Editing a nanobody against a Zooshikella antibiotic biosynthesis monooxygenase

The target, an antibiotic biosynthesis monooxygenase from Zooshikella, or possibly one domain of it: MMIKVIVSRQLSEGVEPNYEILLKEALQTVVIASGFISAESLVDVNDANHRLLISHWTDIQSWQKWLYSEARKNLVGQIRPMLCYEEEVKIYIHSEQHLGLVSVTPHR

The starting binder, a nanobody: QVQLQESGGGLVQAGGSLRLSCAASGRLSDVAFMGWFRKAPGKEREFVAAIDLDDDNTYYADSVKGRFAFSRDNAKNTVYLQMNSLKPEDTAVYYCVATRIVKGRSRPNRFNDYWGQGTQVTVSS

The site centers on a stretch of the target that runs from helical G77, Q78, R80, P81 and M82 into a loop of L83, C84, Y85 and E86. On the helical part, binder Y59 in CDR2 rests against G77 and Q78, binder F33 in CDR1 against R80, and the binder's framework F47 against M82. Binder F37 meets target V15. CDR3 covers the loop with P108, N109 and F111, and the backbones of N109 and F111 hydrogen-bond to those of target E86 and C84, respectively.

All structures and binding effects here are computed, not measured. Numbering runs sequentially along each chain rather than by an antibody scheme. Each mutant is made from the parent sequence, meaning the best binder design so far.

The first mutant is A50M/P108H/F111V, and computed binding goes down sharply. In the parent sequence, F111 lies along target L83 through E86, P108 rests on target Y85 and E86, and A50 grazes target P81. Valine may be too short to cover the loop as phenylalanine does, but the mutant has no reliable placement against which to check this.

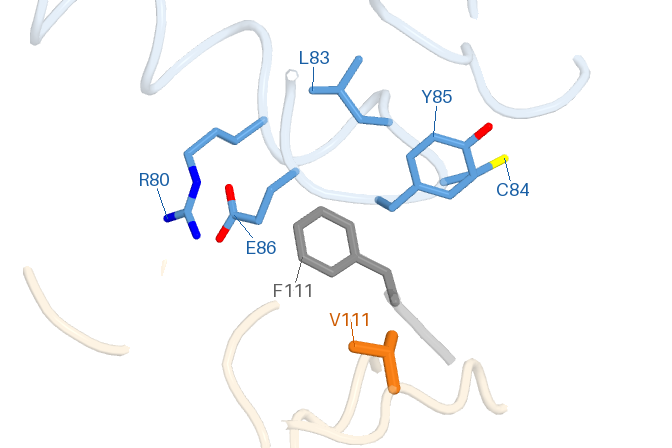
F111V laid onto the parent's pose, with the old side chain in gray, the new one in orange, and target R80 and L83 through E86 in blue. Throughout, dashed lines are the polar contacts of just the one model drawn; some don't hold up in repeat predictions, and the text doesn't count them.

Y59R/P108I/R110K is predicted to diminish binding greatly. It replaces the tyrosine beside target G77 and Q78, the proline on target Y85 and E86, and an arginine with only marginal contact. The new contacts are uncertain. A flexible cation may suit the helix poorly, and losing proline may loosen CDR3.

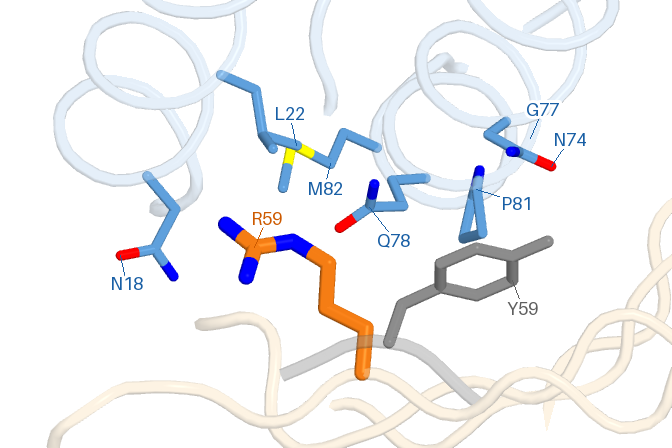
Y59R near target N74, G77, Q78, P81 and M82.

With F33I/I101L/D113H, computed binding goes up by a large margin. Binder D113 has no stable partner, whereas H113 packs against target P81 and hydrogen-bonds to the backbone of target L83. I33 keeps the contact with target R80, L101 stays at the fringe of target R80 and E86, and binder Y59 lets go of target Q78. Histidine is a plausible contributor, since its ring can both pack and donate a hydrogen bond, but its effect is not isolated. All three edits carry forward into the new parent sequence.

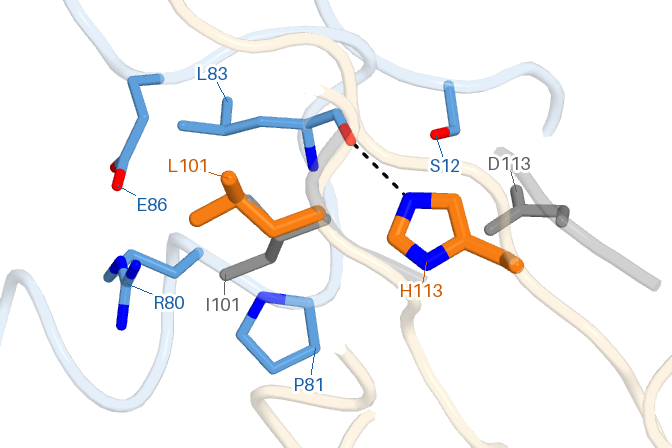
D113H and I101L with target S12, R80, P81, L83 and E86.

I33V/D54S/S106Y is expected to reduce affinity substantially. V33 still meets target R80 and adds P81, while binder positions 54 and 106 make no lasting contact before or after. Some packing appears elsewhere, but binder N109 loses its backbone bond to target E86, and binder P108 and R110 come away from target E88 and Y85. A looser hold on the loop may outweigh the gains.

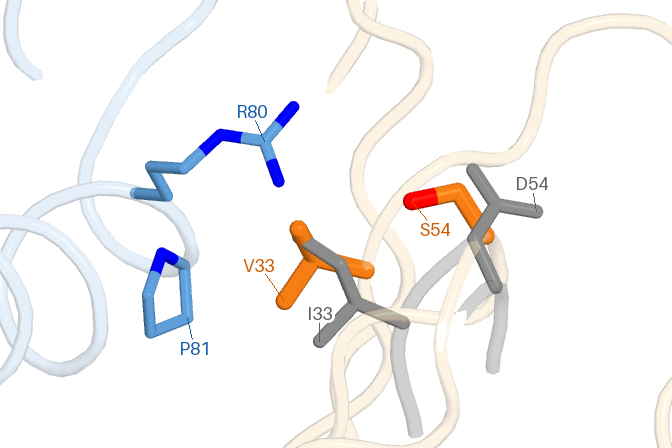
I33V and D54S with target R80 and P81.

The mutant I33V/T58I/S106Y is much less likely to bind, by the model. V33 trades target R80 for P81, and neither I58 nor Y106 engages the target. CDR3 even gains contacts with target Y85 and E86, so the interface offers no clear explanation. I33V and S106Y recur from the previous mutant, making both suspects.

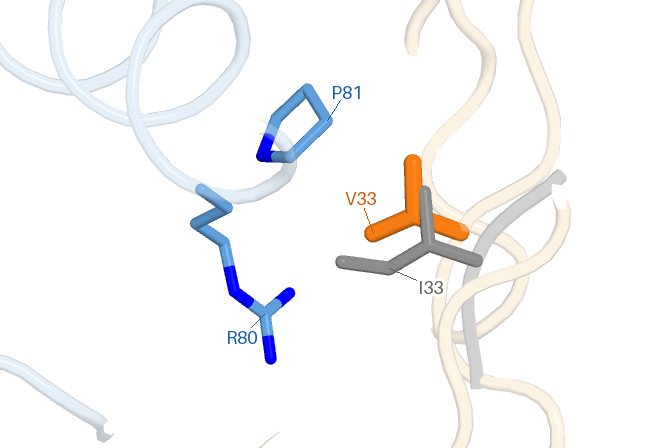
I33V beside target R80 and P81.

For Y59K/L101I/R107E, computed binding falls steeply. The parent's Y59 lies against target N74 and G77, while L101 and R107 only brush the target. No dependable complex emerges for the mutant. Glycine leaves a shallow patch of helix that a flat ring can cover, and lysine may be a poor substitute there.

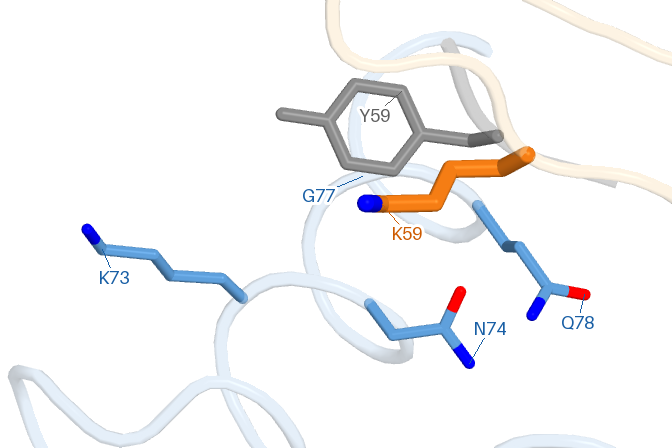
Y59K with target K73, N74, G77 and Q78.

L101I/R107N/N109S is predicted to diminish binding. S109 keeps the bond to target E86, which runs between backbones and does not require an asparagine side chain. Binder positions 101 and 107 remain peripheral, and P108 gains packing on target Y85. These small shifts do not explain the decline.

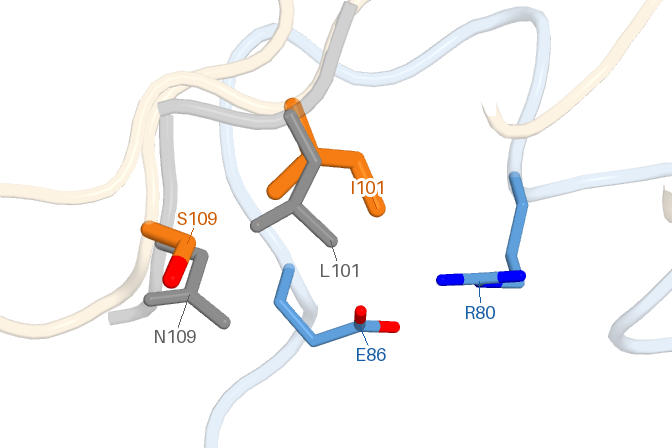
N109S and L101I with target R80 and E86.

A large loss of affinity is expected for D52W/L101D/F111I. The parent's D52 forms a salt bridge with target R80. Tryptophan exchanges it for packing on target V76, G77 and R80 and a hydrogen bond to the G77 backbone. D101 makes its own bridge to R80 but sits near the like charge of target E86, and I111 no longer reaches target L83. Repulsion and thinner coverage of the loop could both contribute.

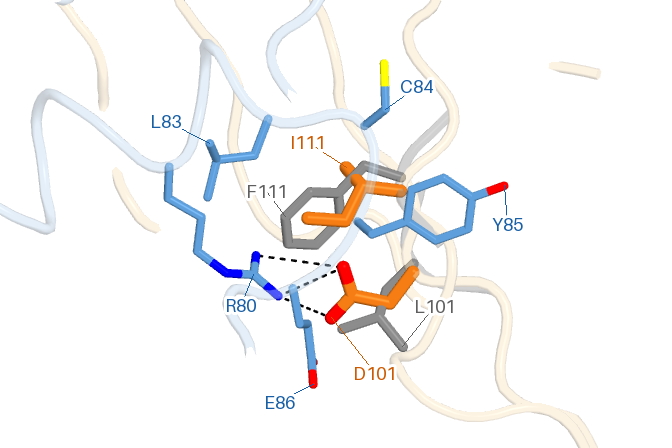
F111I and L101D with target R80 and L83 through E86.

I33F/S106F/H113N sends computed binding far down. It restores the starting phenylalanine where I33 meets target R80, and replaces the histidine that contacts target P81 and L83. S106 has no steady partner to lose. Asparagine may pack less well than the histidine ring, though the mutant's placement is too uncertain to tell.

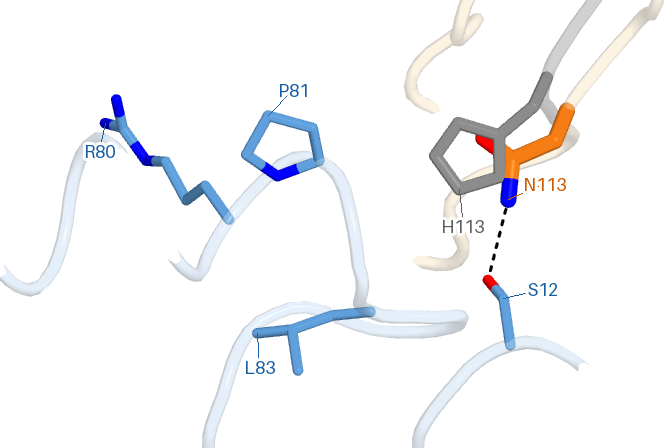
H113N near target S12, R80, P81 and L83.

By the model, Y59W/R107Q/R110E is far less likely to bind. In the parent sequence, R110 leans on target Y85 and R107 skims it. Replacing both makes CDR3 more negative near target E86 and E88, which may cause repulsion, while tryptophan may be too bulky beside target N74 and G77. There is no trustworthy pose to test either idea.

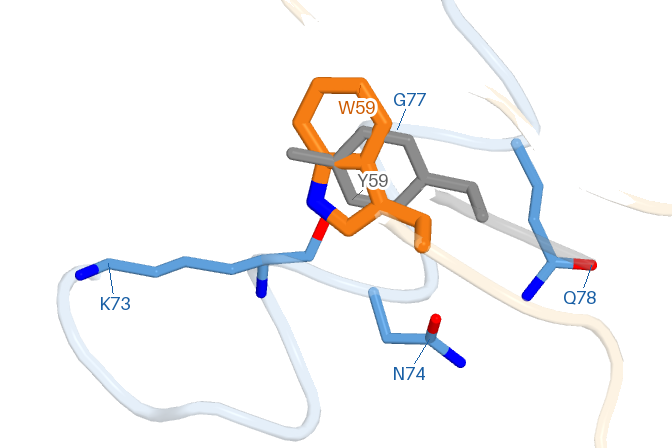
Y59W with target K73, N74, G77 and Q78.

Y59Q/R110G/F111Y is predicted to diminish binding severely. The edits take the ring off target N74 and G77, remove the side chain resting on target Y85, and add a hydroxyl to the ring spanning target R80 and L83 through E86. Glycine might also make CDR3 floppier, but the model settles on no clear arrangement.

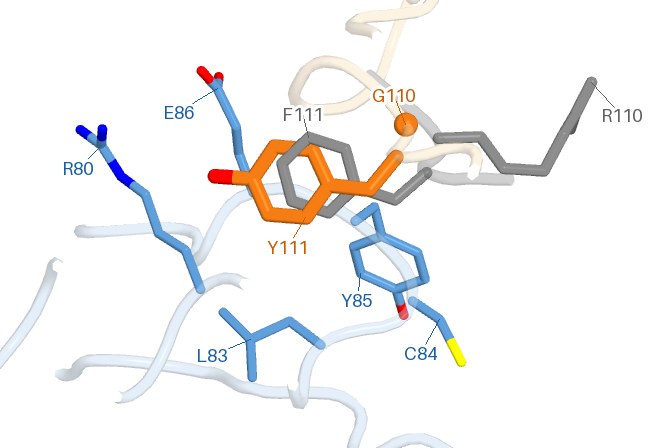
F111Y and R110G with target R80 and L83 through E86.

With I33W/D52Y/H113V, expected affinity drops a long way. Binder I33 and D52 both contact target R80 in the parent sequence, so large aromatics here may crowd that arginine while depriving it of a counter-charge. Valine's side chain also cannot reproduce the hydrogen bond from H113 to target L83. Where this mutant sits is unresolved.

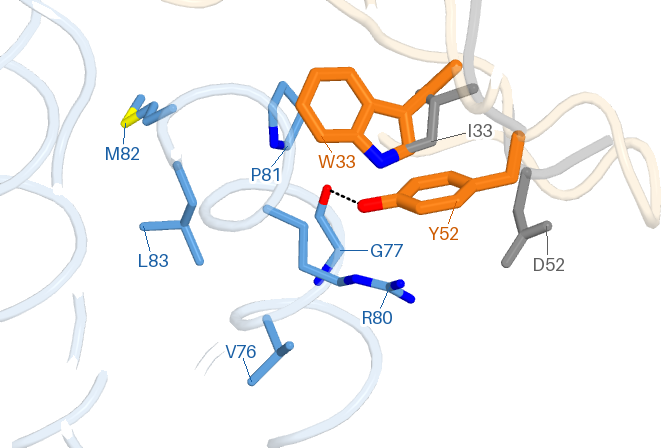
D52Y and I33W with target V76, G77 and R80 through L83.

Computed binding goes down for D52Y/Y59L/F111Y. Y111 preserves the phenylalanine's contacts, and L59 covers target N74, G77 and Q78. Y52 packs on target G77 and R80 and bonds to the G77 backbone, but the salt bridge is gone, as is binder I33's contact with R80. As with tryptophan at binder position 52, added packing may not repay the lost charge pair.

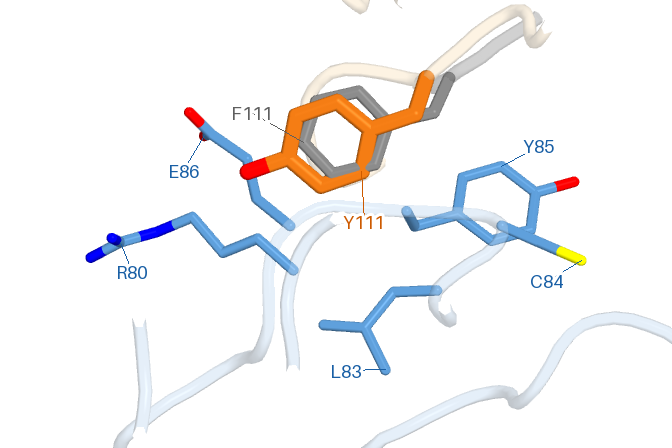
F111Y against target R80 and L83 through E86.

I33F/L101I/H113N is expected to reduce affinity greatly. Two of these edits restore starting residues: F33 still meets target R80, while I101 has no stable contact. N113 keeps the hydrogen bond to target L83 but not the packing on P81, and binder F47 loses its contacts with target N18 and M82. The L83 bond alone therefore seems insufficient to preserve the parent's predicted advantage.

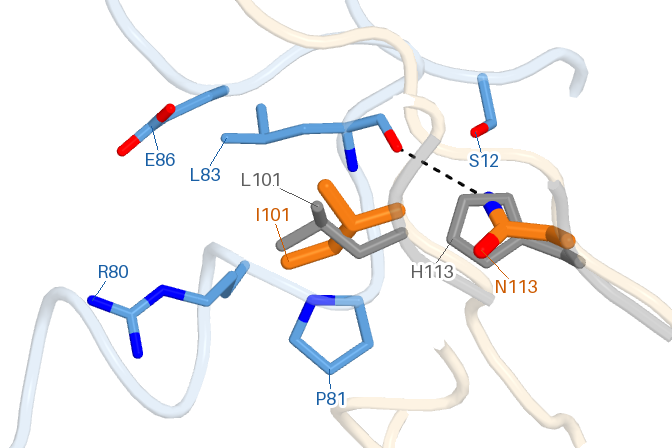
H113N and L101I with target S12, R80, P81, L83 and E86.

I33F/P108Y/H113D makes the nanobody much less likely to bind, by the model. Binder positions 33 and 113 revert to their starting residues, and tyrosine replaces the proline resting on target E86 and E88. No convincing pose results. Aspartate is poorly suited to face backbone carbonyls around target P81 and L83, and tyrosine may reshape CDR3.

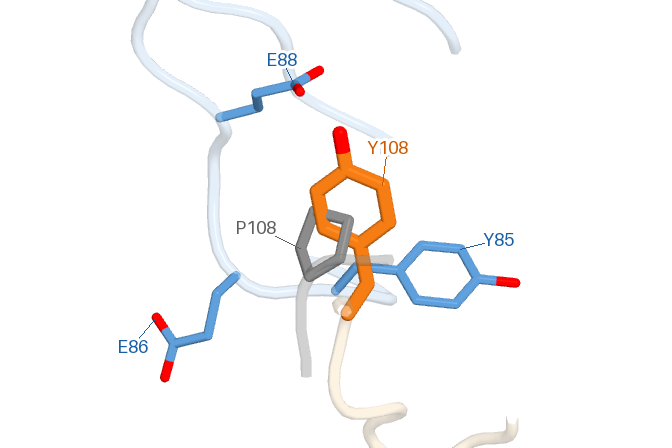
P108Y beside target Y85, E86 and E88.

For A50L/Y59N/F111D, the prediction is greatly diminished binding. The parent's A50 only grazes target P81, but Y59 and F111 supply aromatic packing on the helix and loop. Although the new geometry is uncertain, a likely cost is exchanging the broad F111 ring for a small acid next to target E86.

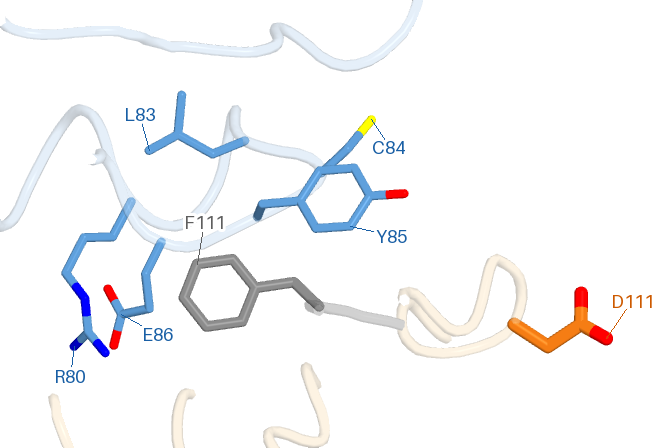
F111D laid onto the parent's pose, with target R80 and L83 through E86.

N57D/T58I/T99V is predicted to boost binding. None of these binder positions has a steady contact beforehand. Afterward, D57 forms a salt bridge with target K73, while I58 and V99 remain off the target. Binder I33 adds packing on target P81, and the binder's framework engages target G14 through E44 packing and an R45 backbone bond. In exchange, binder F47 leaves target M82, and H113 gives up its P81 packing and L83 bond, bonding to the target's P81 backbone instead. The new charge pair is an attractive explanation, though the other edits could help by shaping the binder. This mutant becomes the parent sequence.

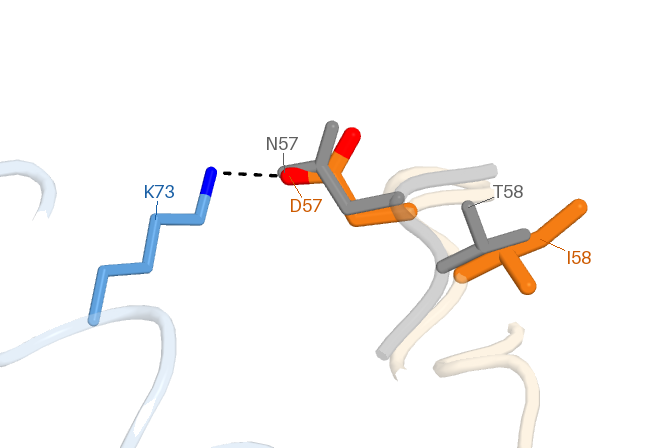
N57D and T58I with target K73.

With P108K/F111E/H113W, computed binding goes down heavily. K108 and E111 lose the hold their predecessors have on the target loop, and binder N109 loses its backbone bond to target E86. W113 shifts from target P81 to S12 and V15, and a salt bridge between binder D55 and target K73 disappears. Binder L101 picks up packing on target R80, L83 and Y85, apparently too little to compensate. Again, an acid at binder position 111 may be incompatible with this loop.

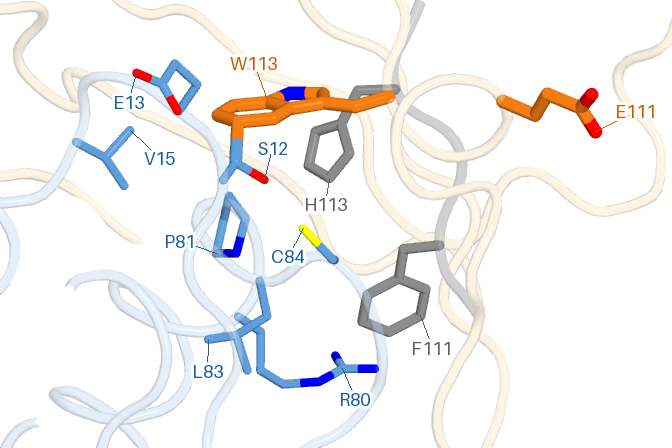
H113W and F111E with target S12, V15, R80, P81, L83 and C84.

The best design overall carries F33I/N57D/T58I/T99V/I101L/D113H and is predicted to bind far better than the starting nanobody, with a confidently modelled interface.

Its sequence: QVQLQESGGGLVQAGGSLRLSCAASGRLSDVAIMGWFRKAPGKEREFVAAIDLDDDDIYYADSVKGRFAFSRDNAKNTVYLQMNSLKPEDTAVYYCVAVRLVKGRSRPNRFNHYWGQGTQVTVSS

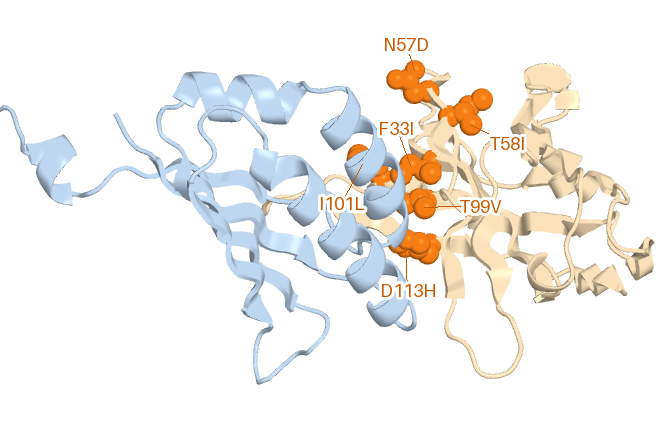
The whole final complex, with the target in pale blue, the binder in pale orange and side chains that differ from the start as orange spheres.

The predictions favor a binder whose CDR3 lies along the target's L83 to E86 loop. Phenylalanine at binder position 111 spans that loop and target R80, the backbones of N109 and F111 pair with target E86 and C84, and binder P108 and R110 pack on target Y85. Histidine is favored at binder position 113, where it can hydrogen-bond to the backbone around target P81 and L83.

Along the helix, the favored pattern is acids facing the target's basic residues: binder D52 for R80, and binder D55 and D57 for K73. Binder Y59 covers target K73, N74 and G77, and a medium-sized aliphatic residue, binder I33, fits against target R80 and P81. The framework takes part too, with F37 and F47 around target P81 and binder residues 44 to 47 along target E13, G14, P17 and N18.

The predictions disfavor mutants with small or acidic residues at binder position 111, aromatics in place of D52, replacements for Y59 or P108, or added CDR3 acids near target E86. Because every edit is tested alongside others, these preferences are inferred from combinations. Several mutants gain contacts while losing computed binding, so the safer course appears to be to keep the loop pairing and salt bridges intact and add new contacts around them.